# A nanobody against Darcynin, substitution by substitution

One lysine, on a helix of the bacterial protein Darcynin, lay at the heart of the modelled binding site, with the nanobody's loops and framework gathered around it. The same helix presented an arginine, a proline and glutamates, and a neighbouring strand offered its backbone for pairing.

The target, Darcynin from Pseudomonadota: MTTSVKPIQIELTIFMLVKTMPEWLSFPIDERFRLLREYLEPILKKHAEHVSLRFYDIEFYSARVTDLWMWEASSHHAYELLVEDLRETPFWDRYFAIVEILPGVENAYAKNYDRVALQAS

The starting nanobody: EVQLLESGGGEVQPGGSLRLSCAASGFTLSEYTMSWYRQAPGKQREWVSHITPSGKADYAESVKGRFTISRDNAKNTLYLQMSSLRAEDTAVYYCARSFWEYGRFRLVWGQGTLVTVKP

Nothing was measured in a laboratory: every structure and outcome here was a computer prediction. Residues are numbered sequentially along each chain, without an antibody numbering scheme.

That lysine was target Lys45. At the start, the binder's first two binding loops, CDR1 and CDR2, met the helix between target Arg37 and Lys45. Its third, CDR3, reached across the helix and paired with the backbone of target Leu53 and Phe55. Each variant was made from the best design so far, the incumbent, and compared with it.

## R104Y

R104Y appeared detrimental to predicted binding. In CDR3, binder Arg104 had rested against target Arg54, despite their like charges, and formed a salt bridge with target Glu72. Tyrosine removed the repulsion, but also gave up the salt bridge and introduced a broad, rigid ring that may have suited the site poorly. The variant could not be placed reliably on the target, and the starting design remained the incumbent.

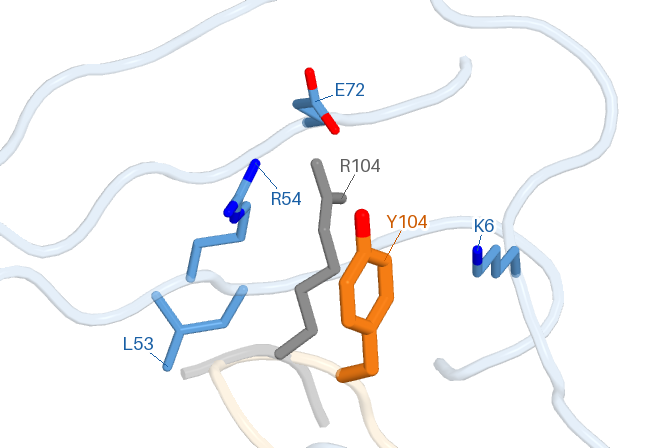
R104Y near target Leu53, Arg54 and Glu72, with the old side chain in gray, the new one in orange and target residues in blue. The close-ups each come from a single predicted structure, whose polar contacts are dashed; a bond that most other predictions lack is treated as absent in the text.

## T52R

With T52R, the prediction was that the binder might well hold the target less avidly. Binder Thr52, in CDR2, had hydrogen-bonded to target Glu38 and nestled against both it and Pro42. Arginine beside a glutamate looks attractive on charge alone, yet no dependable complex emerged. A short hydroxyl-bearing side chain probably fitted this space better than a long cation, and Thr52 stayed.

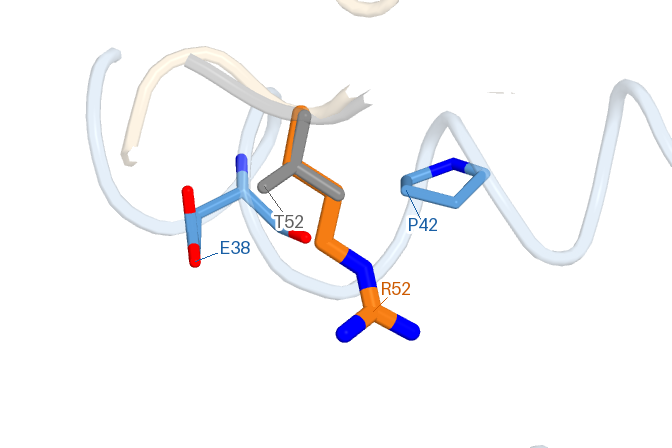
T52R beside target Glu38 and Pro42.

## S98N

The binder bearing S98N was predicted to engage the target less tightly than the incumbent did. Ser98 of CDR3 had made a hydrogen bond to target Glu41. Asparagine can also donate hydrogen bonds, so its extra bulk so near the helix was the likelier problem, although its placement was too uncertain to confirm this. The substitution was dropped.

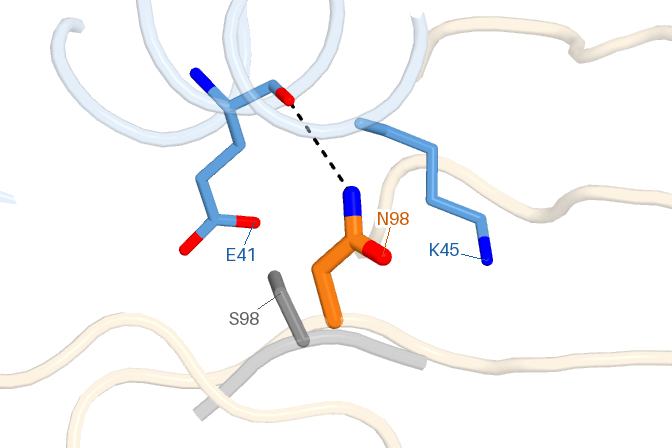
S98N with target Glu41 and Lys45.

## F105L

For F105L, binding was expected to fall. Binder Phe105 had tied the two parts of the site together, lying against Glu41, Leu44 and Lys45 of the target helix while its backbone paired with target Leu53. The variant had no well-defined binding geometry. Leucine is also hydrophobic, which suggested that the area and flatness of the ring mattered, and phenylalanine was retained.

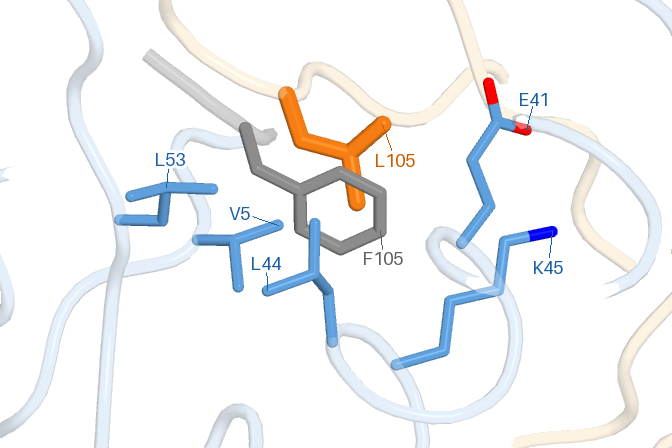
F105L among target Glu41, Leu44, Lys45 and Leu53.

## Y32W

Y32W, compared with the incumbent, was predicted to enhance affinity for the target. Binder Tyr32 in CDR1 had leaned on target Arg37, and tryptophan kept that partner. Its larger, electron-rich indole plausibly gave the arginine's aliphatic stem and positive tip a better surface to lie against. This variant became the incumbent.

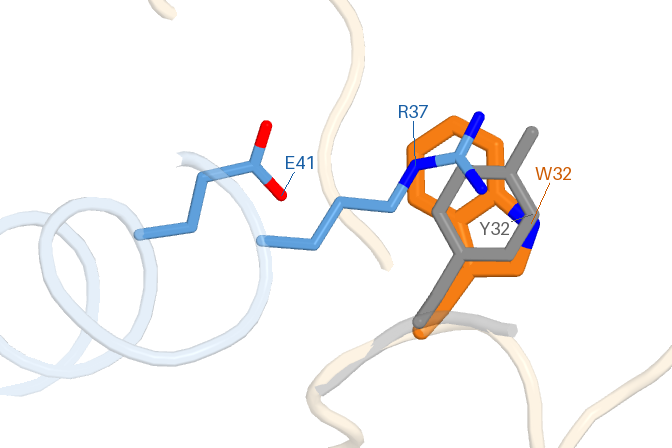
Y32W next to target Arg37 and Glu41.

## R97D

R97D appeared severely detrimental in the binding prediction. Binder Arg97, at the base of CDR3, had only grazed target Lys45, so its direct contacts did not explain the loss. Aspartate might have been expected to attract that lysine, but no credible arrangement resulted. The arginine, which was kept, may have supported the loop's own shape.

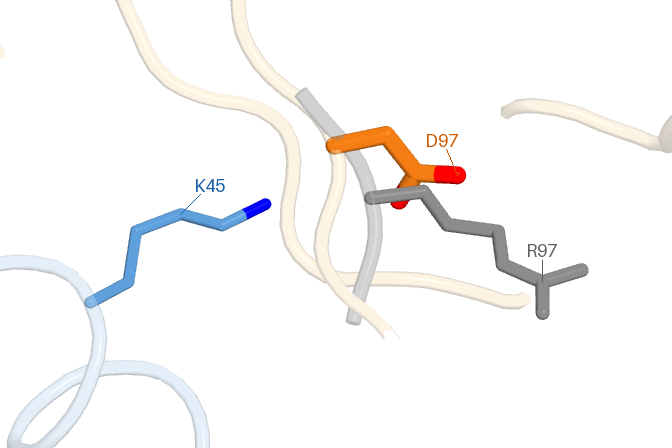
R97D near target Lys45.

## P53D

With P53D, the modelled binder seemed likely to bind far less avidly. Pro53 in CDR2 had sat against target Arg37 and Glu38, whereas the variant's position was unresolved. Aspartate removed a ring that restrains the backbone and would have brought a negative charge close to target Glu38. Either could have hurt, and proline stayed.

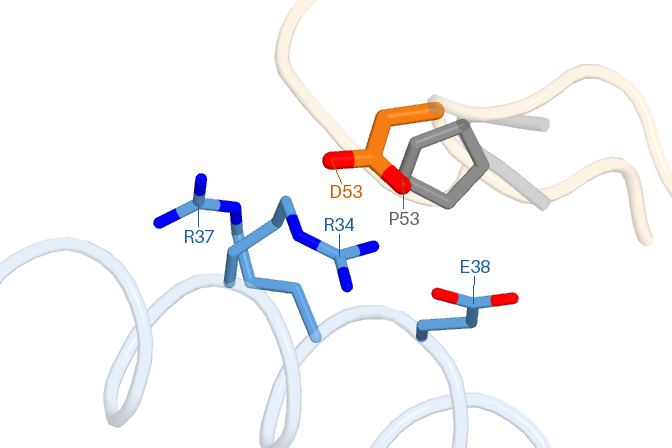
P53D with target Arg34, Arg37 and Glu38.

## T33L

The binder bearing T33L was computed to engage the target far less tightly than the incumbent. Binder Thr33 in CDR1 had hydrogen-bonded to the backbone of target Arg37, touched target Pro42, and used its own backbone to bond with target Lys45. Leucine lacks the hydroxyl and needs more room, probably a poor exchange so close to the helix. It yielded no trustworthy complex and was discarded.

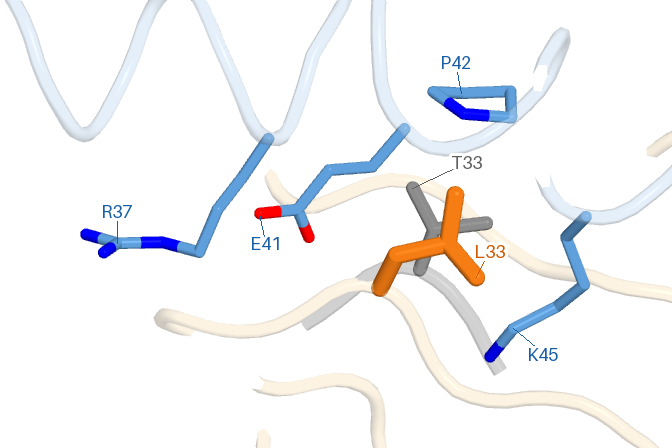
T33L among target Arg37, Glu41, Pro42 and Lys45.

## T33Q and V108Q

For T33Q with V108Q, binding was expected to fall steeply. Glutamine at binder position 33 was polar, but perhaps too long to reproduce threonine's bond to the backbone of target Arg37. Binder Val108, in CDR3, had merely brushed target Thr2. Neither glutamine could be located with confidence. The earlier leucine result cast suspicion on position 33, but the two effects could not be separated, and neither substitution was kept.

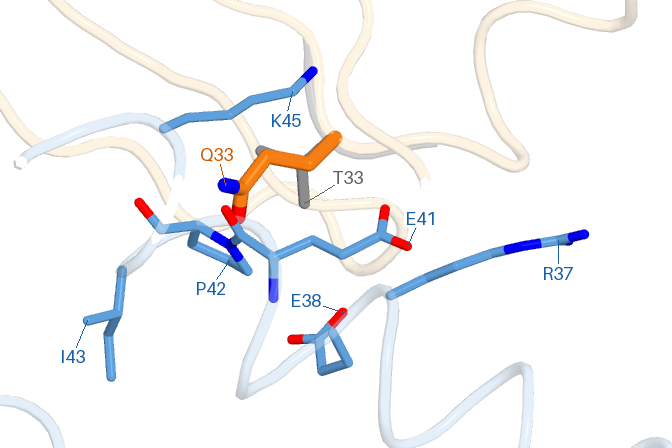
T33Q laid onto the incumbent's pose, near target Arg37, Pro42 and Lys45.

## W100D

W100D, set against the incumbent, was predicted to reduce affinity greatly. Trp100 in CDR3 had donated a hydrogen bond to target Glu41 while covering target Leu44 and Phe55. Aspartate could do neither job well and would have faced the glutamate with a like charge. That probably explained why no convincing bound structure was found, and tryptophan remained.

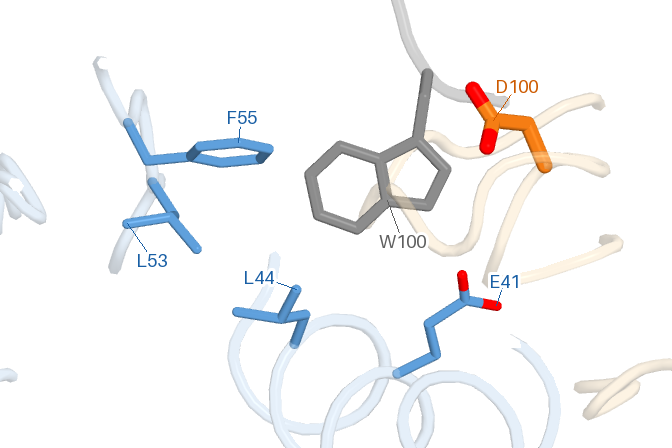
W100D laid onto the incumbent's pose, with target Glu41, Leu44, Leu53 and Phe55.

## E31D

E31D appeared inconsequential for predicted binding. In the incumbent, Glu31 of CDR1 had made only glancing contact with target Arg37, and Asp31 formed a hydrogen bond to it through the binder's backbone. Such a bond needs no particular side chain, and the charge was conserved, which may explain the indifference to length. The incumbent kept Glu31.

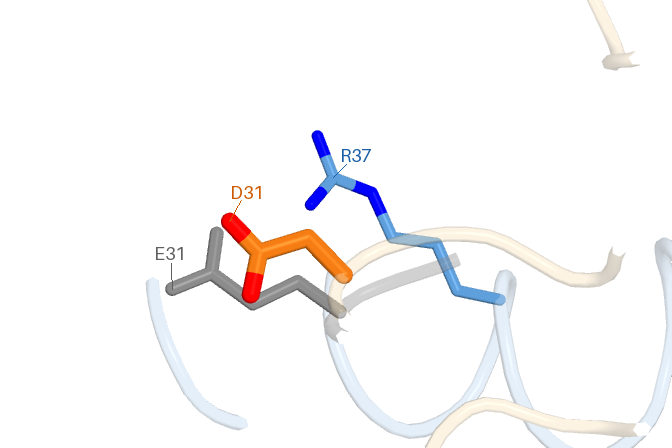
E31D beside target Arg37.

## T52K and R104E

With T52K and R104E together, the calculation suggested far less avid binding. Both looked complementary on paper: lysine near target Glu38, and glutamate in place of the arginine beside target Arg54. However, lysine sacrificed binder Thr52's short hydrogen bond and its fit against target Pro42, echoing T52R. With no reliable structure and no test of either substitution alone, the blame could not be divided. Both were dropped.

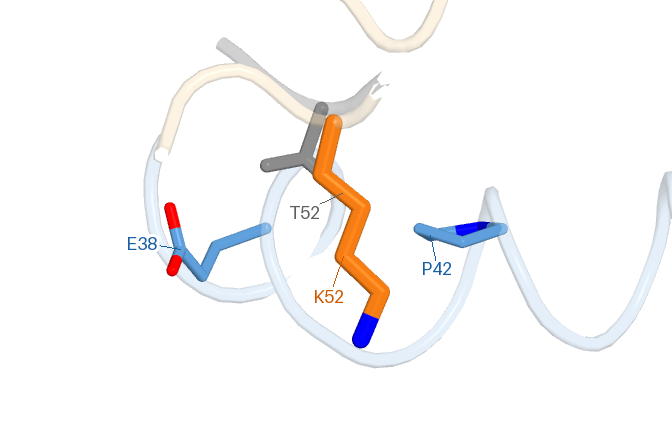
T52K with target Glu38 and Pro42.

## R104L

The binder bearing R104L was predicted to engage the target more tightly than the incumbent did. Leu104 preserved the packing against target Arg54 without setting two positive charges side by side. Elsewhere, binder Ser35 gained a hydrogen bond to target Lys45. Tyrosine had also removed the charge and had fared worse, so leucine's compact aliphatic shape probably mattered too. This variant became the incumbent, carrying Trp32 and Leu104.

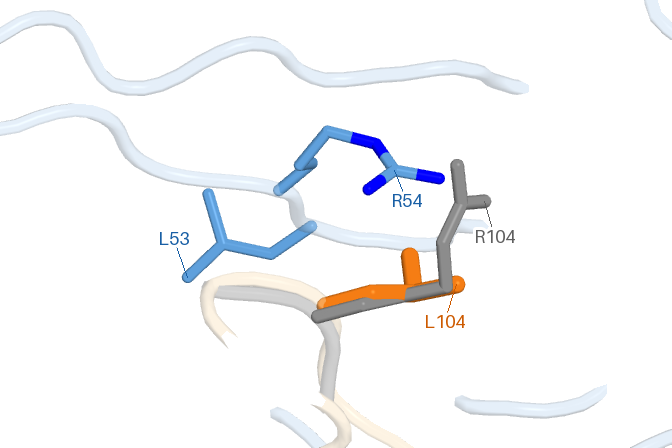
R104L alongside target Leu53 and Arg54.

## R106V

For R106V, binding was expected to drop sharply. Binder Arg106 in CDR3 had only skimmed Thr3 and Val5 near the target's amino terminus, and the variant settled into no clear arrangement. Such light contacts did not account for the result. A branched hydrophobic residue may have altered the loop's conformation, and arginine was retained.

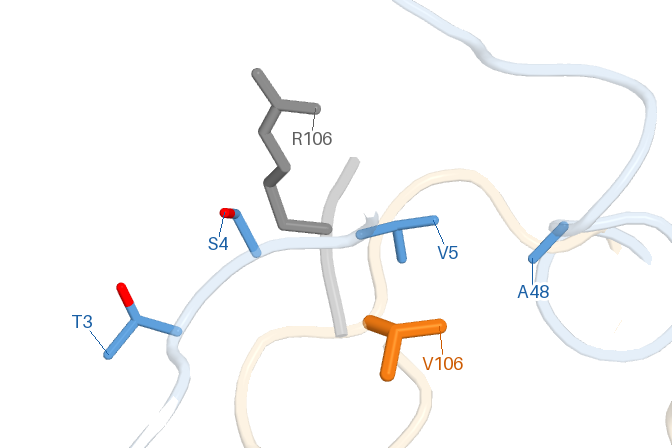
R106V laid onto the incumbent's pose, near target Thr3, Ser4 and Val5.

## W32Y and R106V

W32Y with R106V was predicted to leave affinity far below the incumbent's. This pair returned the smaller ring to the position facing target Arg37 and again removed the binder's arginine near target Thr3 and Val5. The new contacts could not be established. Each choice had already been disfavored in a separate comparison, so both may have contributed, and neither was carried forward.

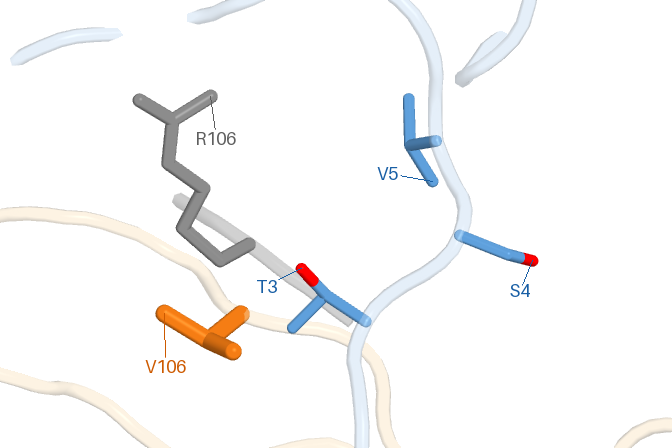
R106V, from the variant also bearing W32Y, with target Thr3, Ser4 and Val5.

## S98G and Y102R

S98G with Y102R appeared beneficial to predicted binding. Gly98 gave up serine's hydrogen bond to target Glu41 and only lightly touched that residue and target Lys45. Further along CDR3, Tyr102 had lacked a steady partner, whereas Arg102 bonded through its backbone to target Arg54, despite bringing a like charge nearby.

Glycine's small size and flexibility may have let the loop settle, which would fit the poorer result with the larger asparagine. Neither substitution was tested alone, however, so the credit belonged to the pair. Both entered the incumbent.

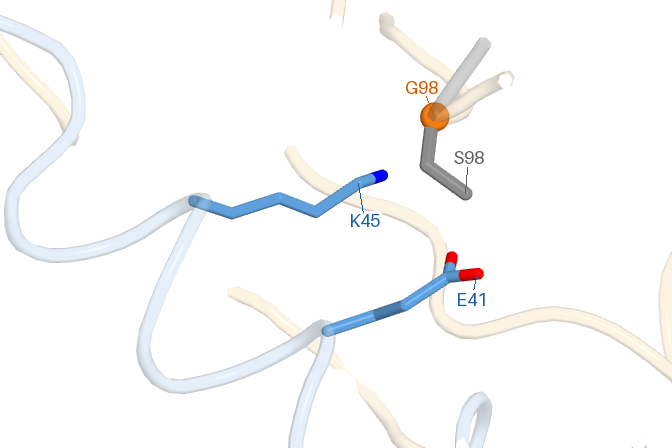
S98G near target Glu41 and Lys45.

## L104Y

With L104Y, the binder might well bind less avidly, according to the prediction. Binder Leu104 had packed against target Arg54, and Tyr104 did so too while adding a hydrogen bond to it. The contacts alone therefore did not explain the decline. Tyrosine had now lost to both arginine and leucine here, suggesting a cost in accommodating the ring that the extra bond could not repay. Leucine stayed.

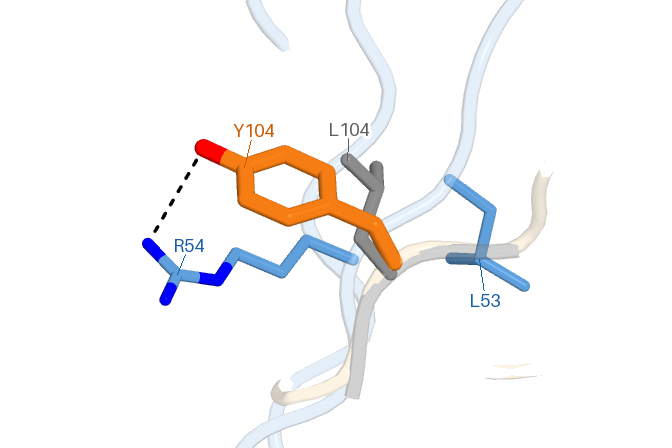
L104Y beside target Leu53 and Arg54.

## H50Y

The binder bearing H50Y engaged the target more tightly than the incumbent in the prediction. Binder His50 in CDR2 had rested on target Pro42, as did the new tyrosine. Aromatic faces pair well with proline rings, and the larger ring may have covered this one better. Binder Trp109, in the framework, also gained contact with target Ser4, hinting at a small adjustment across the interface. The substitution was kept.

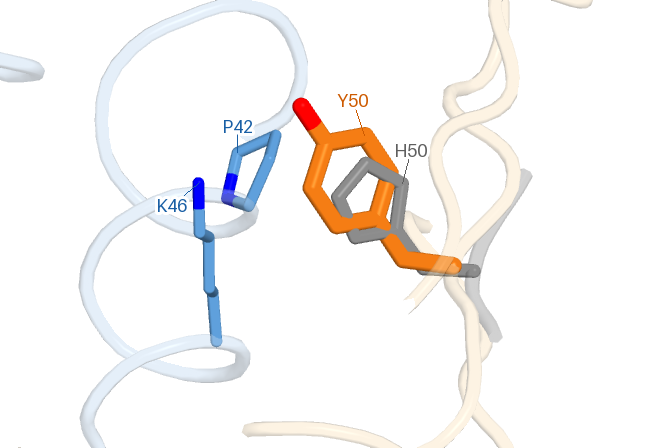
H50Y with target Pro42 and Lys46.

## P53K

For P53K, binding was expected to fall a long way. Binder Pro53 had still been lying against target Arg37 and Glu38, and the lysine variant could not be positioned with any assurance. Both a negative and a positive replacement had now fared badly, which pointed to proline's compact shape and backbone restraint more than to charge. The incumbent was unchanged.

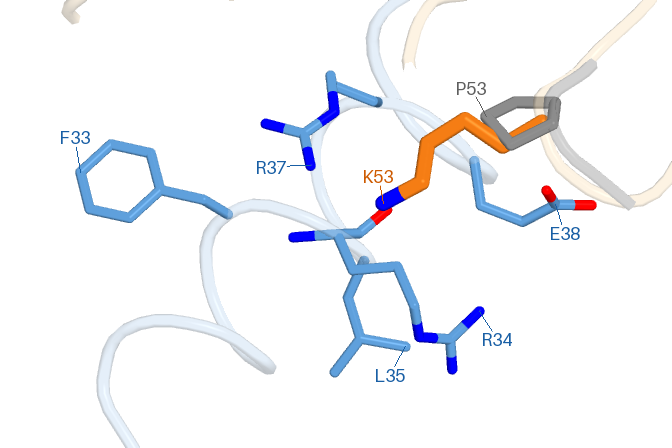
P53K laid onto the incumbent's pose, near target Arg34, Arg37 and Glu38.

## The design with Y32W, H50Y, S98G, Y102R and R104L

The best design overall was the incumbent established by H50Y. It was predicted to bind far better than the starting nanobody, and its interface was modelled with confidence.

Its sequence: EVQLLESGGGEVQPGGSLRLSCAASGFTLSEWTMSWYRQAPGKQREWVSYITPSGKADYAESVKGRFTISRDNAKNTLYLQMSSLRAEDTAVYYCARGFWERGLFRLVWGQGTLVTVKP

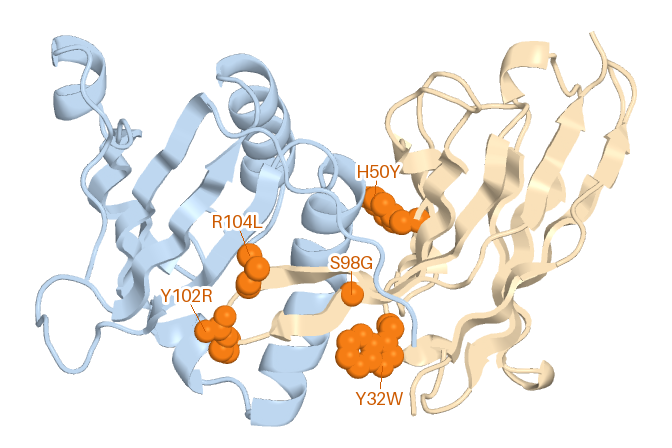
The whole final complex, with the target in pale blue, the binder in pale orange and the side chains that differ from the start as orange spheres.

## What Darcynin wants from a binder

Along the target helix, the predictions favored broad aromatic rings beside small, closely fitted residues. Binder Trp32 covered target Arg37, and binder Tyr50 covered target Pro42. The binder's Thr33 and Thr52 supplied short hydrogen bonds, with its rigid Pro53 lying against the helix and its Ser54 bonding to target Glu38. Target Lys45 was held by hydrogen bonds from binder Ser35, Tyr37 and the Ala96 backbone. Nearby, binder Asp58 and Arg45 formed salt bridges with target Lys46 and Glu49 respectively, though no substitution tested them.

In CDR3, the predictions favored large aromatics at binder positions 100 and 105 over target Leu44, backbone pairing with target Leu53 and Phe55, and a compact neutral leucine at position 104 against target Arg54. Binder Gly98 and Arg102 were favored as a pair.

They argued against longer side chains at binder positions 33, 52 and 98, tyrosine at 104, a charged residue in place of Pro53, and loss of the rings at 100 and 105. They also favored keeping binder Arg97 and Arg106, however slight their contacts. On this highly charged surface, preserving a close fit was a better guide to predicted binding than matching opposite charges.